The target was a protein containing a cytochrome c domain. The site addressed here was largely helical, with a polar, lysine-bearing region and a hydrophobic patch of methionine, leucine and valine.

Target sequence: MRVRPPSRPAGRLAAAGLLLALWPALAQAGDPQAGKRKAGQCQTCHGMDGVAKIPQAPNLAGQQELYLKKALTDYKTGARRNEMMSLVAPALSEQDIDDLAAYYSAIPVEVKAPP

Starting binder, a nanobody: QVQLVESGGGLVQPGGSLRLSCAASGRLLDVLIMNWVRQPPGKGLEWVSGIFLTFNIKTYADSVEGRFTIIRDNDKKMVYLQMTSLKTEDTAVYYCARTDLRNPEFKYEGQGTQVTVSS

Predicted starting complex, target first:
């Protein structure tokens, strides 16, 4: 009477799939096309072309993207106040701010020095 | 909640005048900016005019400035678009549309009112 040794199963490690998904957390950049679609509320005062329609509003066309992000964020948080923009900005998400800044900063501007 | 209904469209000759009405079935102060937009035949929506209601600030597309006037009447809960010196290129379906604090994209809810400018 002989006791059979237990056969070792051919071990296949099934854990390899969990280690292949090392995607870095992506900071979402602004999307100019999404910004264009979101500019509907902005255009009444700033224009779709970023040329202001009222004297109280600045032109936005070609302003630095980082500056536009900071200005909108500051209006959203209350760090910067204006009677009109302080009504608009609090409803904007961080993604809305990124998209709008990407749109308006990408509008081409030609500069002509005074004579 | 504000519901918007357009009326007052019609057939006019070039150089004519027409007054569009936008009836609001709620408090206009719940709406930040009221707009007139239009859709010409076979084209997308085109912004025409807007009013920042809190400050009564009125703006116009370049193509209509000097010819169109946006007017509000809070007591009647109405916004109007007074159109003068009409041109064939003003032919479109006109909508009153709002932007609100939660959604920056245009929202229009009515069926619009047809304006036809032809000889």
């Amino acid at each position: 009477m002989r006791v059979r040794p237990p056969s070792r199963p051919a071990g296949r490690l099934a854990a390899a799939g969990l280690l292949l998904a090392l995607w870095p957390a992506l900071a979402q950049a602004g999307d100019p096309q999404a910004g264009k679609r979101k500019a509907g509320q902005c255009q009444t005062c700033h224009g779709m072309d970023g040329v202001a329609k009222i004297p109280q509003a600045p032109n936005l066309a070609g302003q630095q993207e980082l500056y536009l992000k900071k200005a909108l964020t500051d209006y959203k948080t209350g760090a910067r106040r204006n009677e009109m923009m302080s009504l608009v900005a609090p409803a904007l998400s961080e993604q809305d701010i990124d998209d709008l800044a990407a749109y308006y900063s990408a509008i081409p501007v030609e500069v002509k020095a005074p004579p | 909640q504000v519901q918007l209904v357009e009326s007052g469209g019609g057939l006019v000759q070039p150089g004519g005048s027409l007054r569009l009405s936008c009836a609001a079935s709620g408090r206009l102060l719940d709406v930040l900016i009221m707009n007139w937009v239009r859709q010409p035949p076979g084209k997308g929506l085109e912004w025409v005019s807007g009013i920042f209601l809190t400050f009564n600030i009125k703006t116009y597309a370049d193509s209509v400035e000097g010819r169109f006037t946006i007017i509000r009447d809070n007591d009647k809960k109405m916004v109007y678009l007074q159109m003068t010196s009409l041109k064939t290129e003003d032919t479109a379906v006109y909508y009153c549309a709002r932007t609100d604090l939660r959604n920056p994209e245009f929202k229009y809810e009515g069926q619009g009112t047809q304006v036809t400018v032809s000889s």

All structures and outcomes below were computed, and none was tested experimentally. Numbering runs sequentially along each chain, without an antibody scheme. Each trial edited the best binder so far, called the parent.

### Trial 1: R102K

Binder Arg102, in the third binding loop, had no steady target contact. R102K left predicted binding about the same. Lysine kept the charge and likewise found no partner, and the parent was retained.

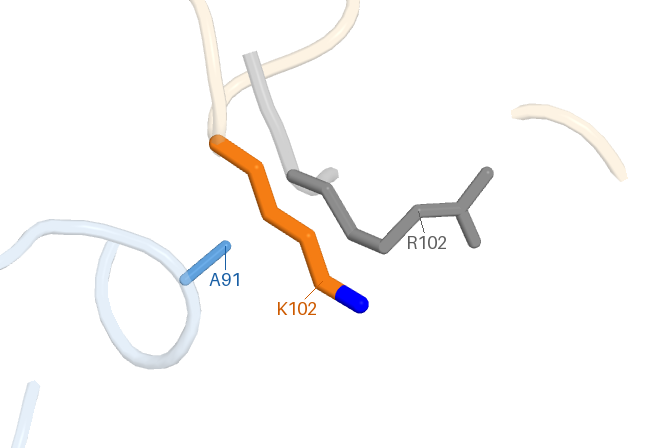
R102K near target Ala91, with the old side chain gray, the new one orange and the target blue. Here and below, any dashes link polar atoms that lie close in one sampled model; the discussion ignores those that don't recur across predictions.

### Trial 2: F106M

Binder Phe106 rested on target Gly40 and Gln43. The modelled outcome of F106M was an improvement, and it was kept. Methionine only grazed those residues, while neighbouring Pro104 and Glu105 gained contacts with target Gln41 and Lys38, respectively. A flexible chain may have let the loop settle against the helix.

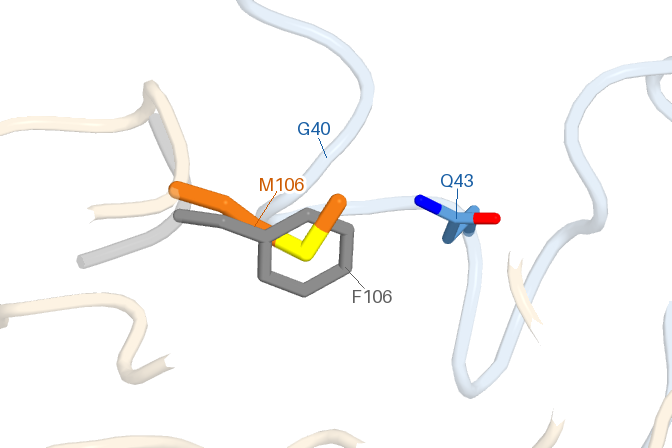
F106M beside target Gly40 and Gln43.

### Trial 3: T59Q and M106Y

Binder Thr59 hydrogen-bonded to the backbone of target Thr44 and touched Lys53; Met106 grazed target Gly40 and Gln43. The variant was predicted to bind far worse than the parent and was discarded. It could not be placed reliably, perhaps because one or both larger side chains crowded the interface.

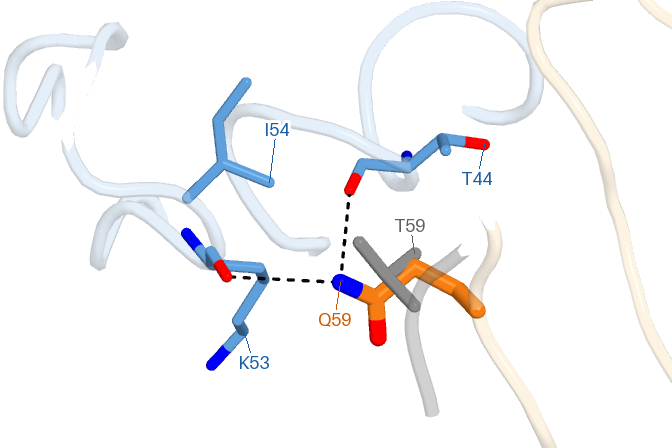
T59Q with target Thr44, Lys53 and Ile54.

### Trial 4: L32V and E105D

Binder Leu32 touched target Gln41 and Leu87, while Glu105 met target Lys38 and formed a salt bridge with Arg37. Shortening both produced looser computed binding, so the parent stayed. Valine only brushed target Val88, and aspartate had no steady partner, suggesting inadequate reach at either position or both.

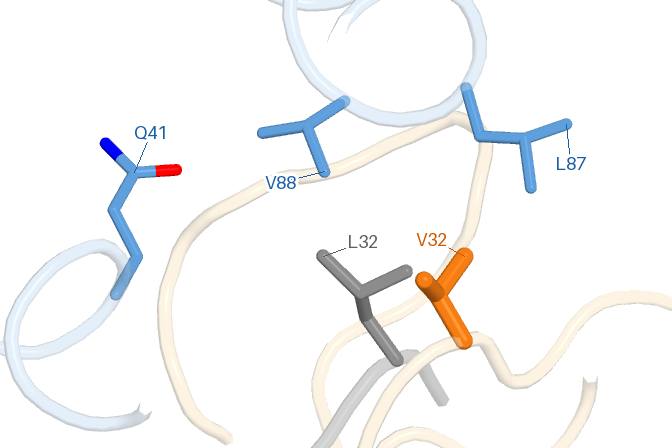
L32V with target Gln41, Leu87 and Val88.

### Trial 5: T54I and L101E

Binder Thr54 lay against target Leu87; Leu101 touched target Ala91 and made a backbone hydrogen bond to Gln41. The pair improved predicted binding and was carried forward. Both new side chains made only slight contact, but binder Leu32 gained target Val88, Phe52 gained Met84, and Asn35 bonded to the backbone of target Gly40. The benefit may have been indirect, and neither edit could be credited alone.

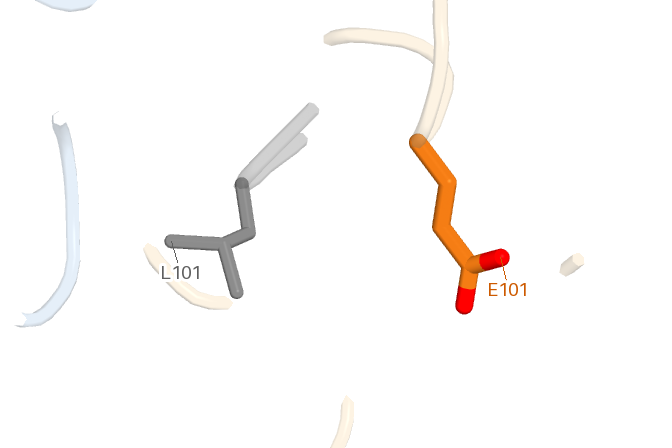
L101E, with the old binder laid onto the new pose.

### Trial 6: I57G and P104E

Binder Ile57 touched target Ile54, and Pro104 nestled against target Lys38, Leu92 and Asp96. The edits left a far weaker predicted binder, which was dropped. No reliable pose emerged. Glycine removed a hydrophobic side chain, and glutamate may have been repelled by target Asp96.

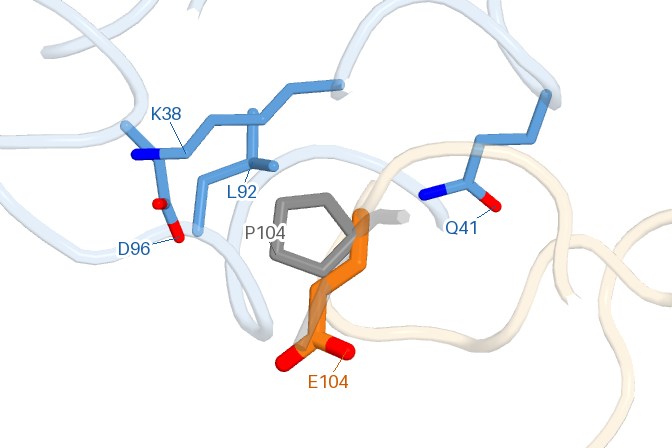
P104E laid onto the earlier pose, with target Lys38, Gln41, Leu92 and Asp96.

### Trial 7: I33V and F52L

Binder Ile33 contacted target Gln41 and Thr44, while Phe52 covered target Met84, Leu87 and Val88. The computed outcome was a large loss, and the parent stood. Valine retained only Gln41 and leucine only Met84, so the smaller side chains probably left the interface underfilled.

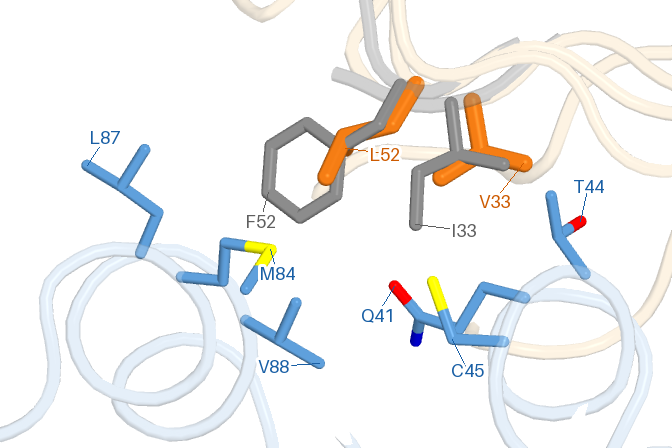
F52L and I33V with target Gln41, Thr44, Cys45, Met84, Leu87 and Val88.

### Trial 8: T59I and P104A

Binder Thr59 bonded to the backbone of target Thr44, and Pro104 met target Lys38, Leu92 and Asp96. According to the prediction, the variant bound far worse, and it was set aside. Isoleucine added contact with target Ile54 but lacked the hydrogen-bonding hydroxyl. Alanine gained a backbone bond to target Gln41 but lost Lys38 and Leu92. Either loss could have outweighed the gains.

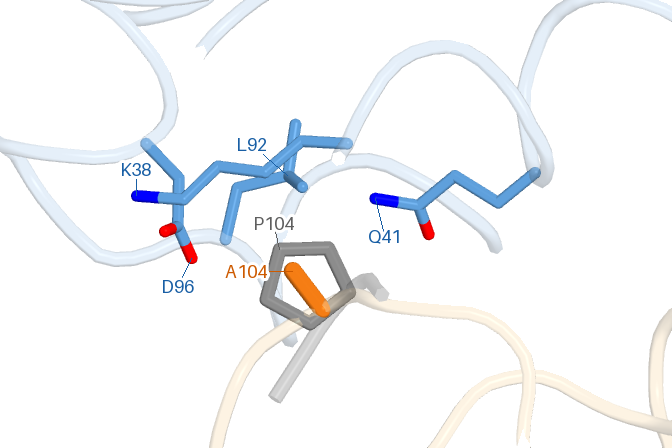
P104A with target Lys38, Gln41, Leu92 and Asp96.

### Trial 9: N103S and K107V

Binder Asn103 and Lys107, in the third loop, had no steady target partners. Replacing them produced tighter modelled binding and a new parent. Neither replacement engaged the target, but binder Pro104 gained a backbone hydrogen bond to target Gln41, possibly through a change in loop shape.

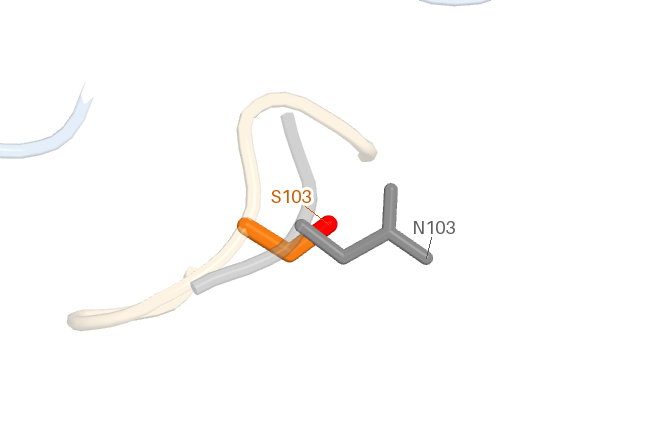
Close-up of N103S in the binder.

### Trial 10: L32G

Binder Leu32, in the first loop, lay on target Leu87 and Val88. L32G was a large predicted regression and was not kept. Glycine made no steady contact, the pose shifted, and binder Phe52 lost target Leu87. Leucine probably helped seat the binder on the hydrophobic patch.

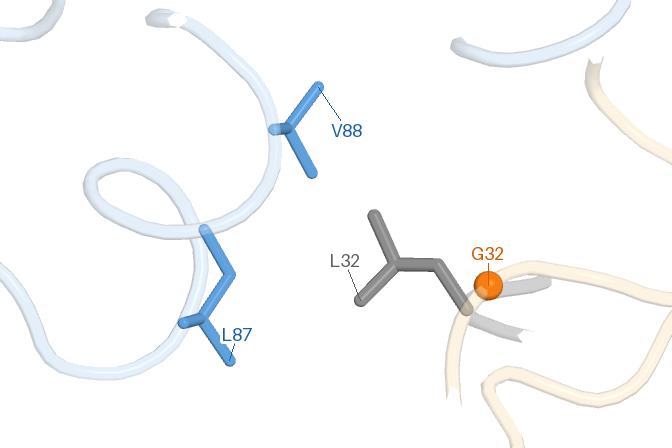
L32G with target Leu87 and Val88.

### Trial 11: E101L and M106F

Binder Glu101 grazed target Ala91, and Met106 now rested on target Gly40 and Gln41. Restoring the starting residues left a far weaker predicted binder, so the parent remained. Leucine also only grazed Ala91, while phenylalanine kept Gly40 alone and binder Pro104 lost its bond to Gln41. Poorer fit around that glutamine may have contributed.

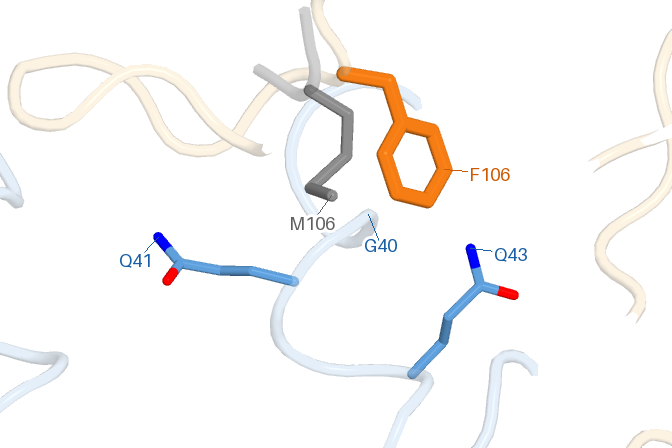
M106F with target Gly40, Gln41 and Gln43.

### Trial 12: G50R and T59L

Binder Gly50 lightly touched target Thr44, whose backbone bonded to binder Thr59. The modelled outcome was a large loss, and both edits were discarded. The complex had no dependable pose. Arginine may not have fitted in glycine's space, and leucine offered no hydroxyl.

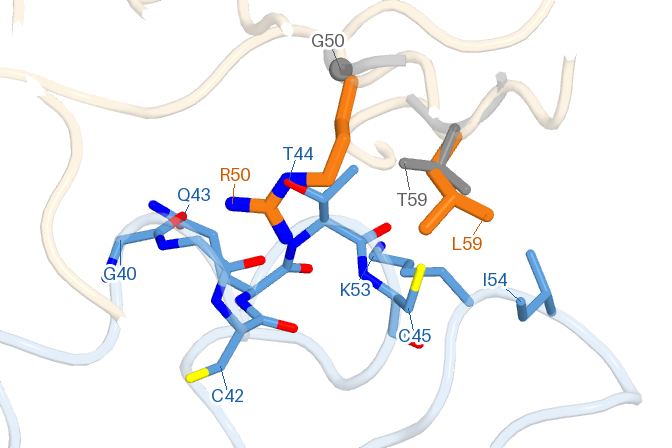
T59L and G50R laid onto the earlier pose, with target Gly40 through Cys45, Lys53 and Ile54.

### Trial 13: F55R

Binder Phe55, in the second loop, spanned target Glu83, Met84 and Leu87. The F55R variant was predicted to bind far worse and was dropped. Arginine formed a salt bridge with Glu83 and bonded to its backbone, but lost Met84 and Leu87. The polar gains apparently could not replace hydrophobic packing.

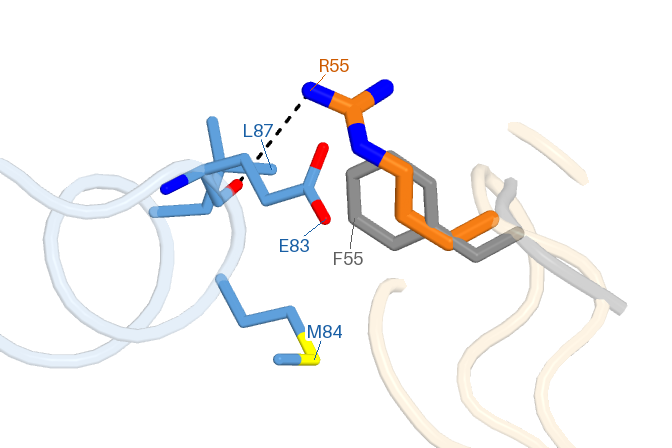
F55R with target Glu83, Met84 and Leu87.

### Trial 14: I57M and E101M

Binder Ile57 touched target Ile54, and Glu101 brushed target Ala91. The two methionines produced far looser computed binding and were not retained. Met57 added target Met84, and Met101 still only brushed Ala91. Elsewhere, binder Asn35 lost its bond to target Gly40, and Pro104 and Met106 lost their contacts with target Gln41, which may explain the decline.

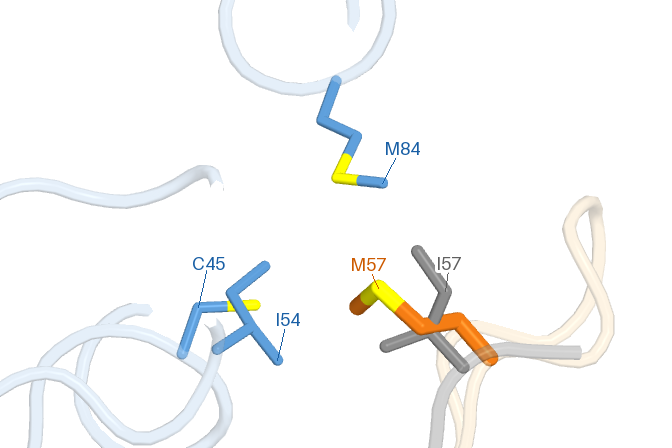
I57M with target Cys45, Ile54 and Met84.

### Trial 15: M106F

Binder Met106 lay against target Gly40 and Gln41. M106F alone was a regression in predicted binding, so methionine stayed. Phenylalanine touched the same residues, so the contacts did not explain the result, although it agreed with trial 2.

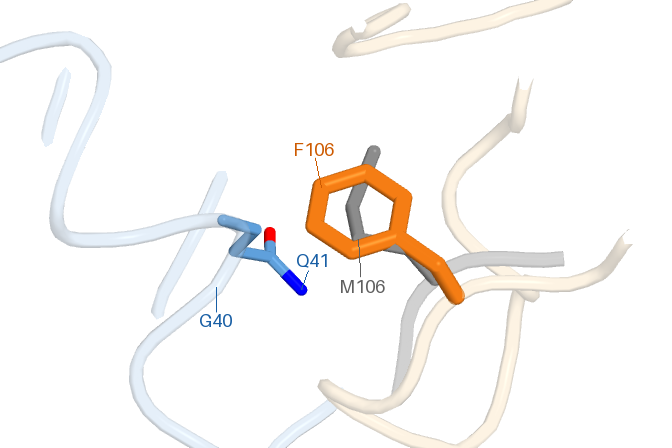
M106F with target Gly40 and Gln41.

### Trial 16: F55L and E101F

Binder Phe55 covered target Glu83, Met84 and Leu87, while Glu101 skimmed target Ala91. The edits left a far weaker modelled binder, which was discarded. Leu55 missed target Leu87, Phe101 added no contact, and binder Pro104 and Met106 lost their hold on target Gln41. Leucine may have been too small, though its effect was not isolated.

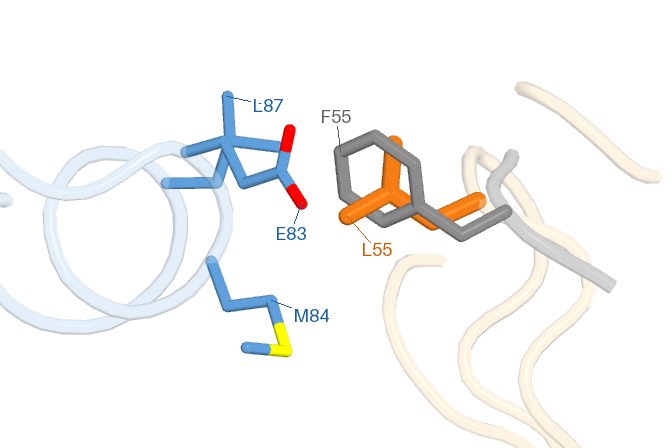
F55L with target Glu83, Met84 and Leu87.

### Trial 17: L32W and I51F

Binder Leu32 contacted target Leu87 and Val88, and Ile51 grazed target Thr44. The predicted outcome was a large loss, leaving the parent in place. Tryptophan kept only Leu87, and Phe51 still grazed Thr44. Binder Ile33 lost target Thr44, and Phe52 lost target Met84 and Leu87, suggesting that the added bulk displaced its neighbours.

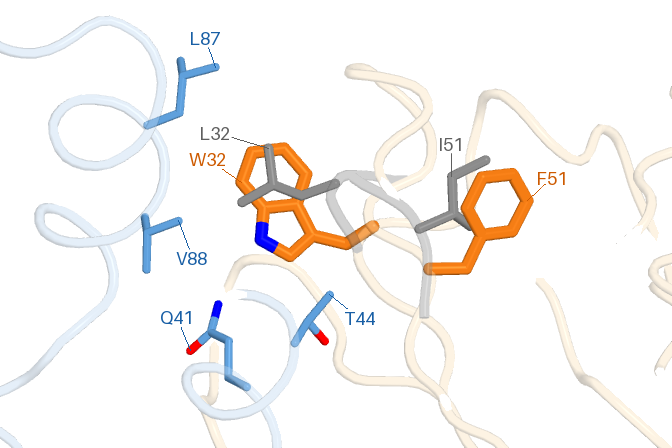
L32W and I51F with target Gln41, Thr44, Leu87 and Val88.

### Trial 18: F55K

Binder Phe55 lay across target Glu83, Met84 and Leu87. According to the prediction, F55K bound worse than the parent, and it was not kept. Like arginine, lysine paired with Glu83 but gave up both hydrophobic partners, the likely cost. The contacts did not explain its milder penalty.

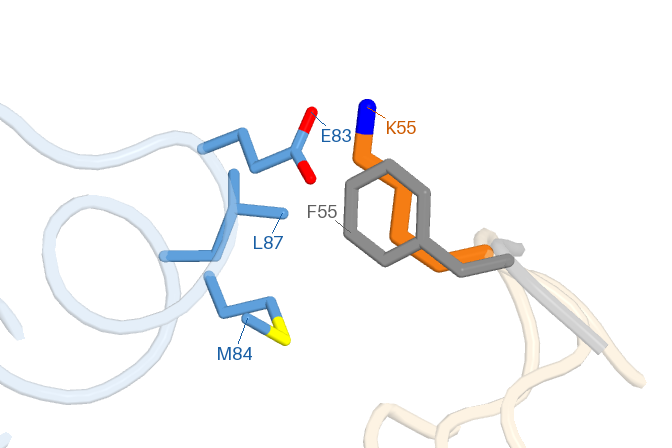
F55K with target Glu83, Met84 and Leu87.

### Trial 19: F55G and R102K

Binder Phe55 touched target Glu83, Met84 and Leu87, and Arg102 now brushed target Ala91. The edits produced far looser computed binding and were dropped. Neither new residue held a steady contact. Since R102K alone had been neutral in an earlier parent, removing the ring was the likelier cause.

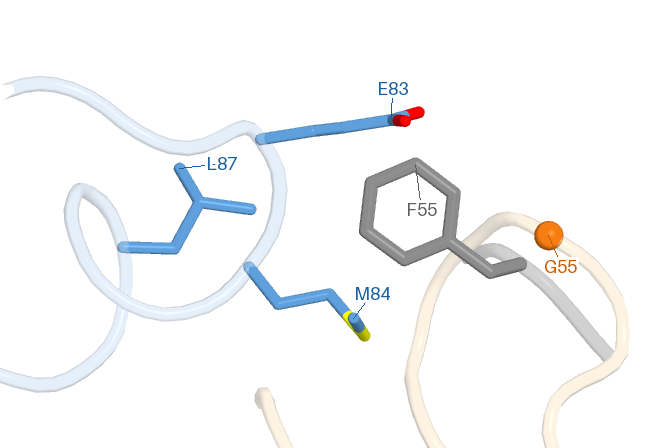
F55G with target Glu83, Met84 and Leu87.

### The resulting design

The best design came from trial 9 and carried T54I, L101E, N103S, F106M and K107V. It was predicted to bind far better than the start, with a confidently modelled interface.

Final sequence: QVQLVESGGGLVQPGGSLRLSCAASGRLLDVLIMNWVRQPPGKGLEWVSGIFLIFNIKTYADSVEGRFTIIRDNDKKMVYLQMTSLKTEDTAVYYCARTDERSPEMVYEGQGTQVTVSS

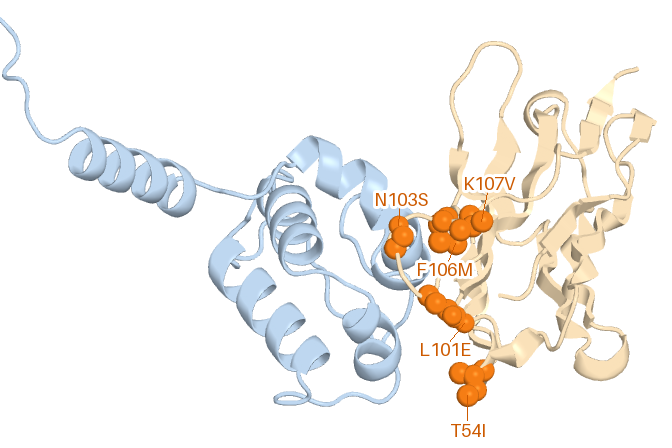
The final complex, with the target pale blue, the binder pale orange and side chains that differ from the start as orange spheres.

The predictions favored covering target Met84, Leu87 and Val88 with well-fitted hydrophobic side chains: leucine at binder position 32 and phenylalanine at 55 and probably 52. Around target Gly40, Gln41 and Thr44, they favored flexible methionine over phenylalanine at binder position 106, together with Ile33 packing and hydrogen bonds from Asn35, Thr59 and the Pro104 backbone. Binder Trp47, Ile57, Thr99 and Glu105 completed the interface. Support for keeping positions 33, 52, 57, 59, 104 and 105 came only from paired edits, and 35, 47 and 99 were never varied.

The predictions disfavored removing the Leu32 side chain or trading Phe55 for a salt bridge, as well as combinations that removed the Thr59 hydroxyl, replaced Pro104 or Glu101, or added bulk at binder positions 32, 50 and 51.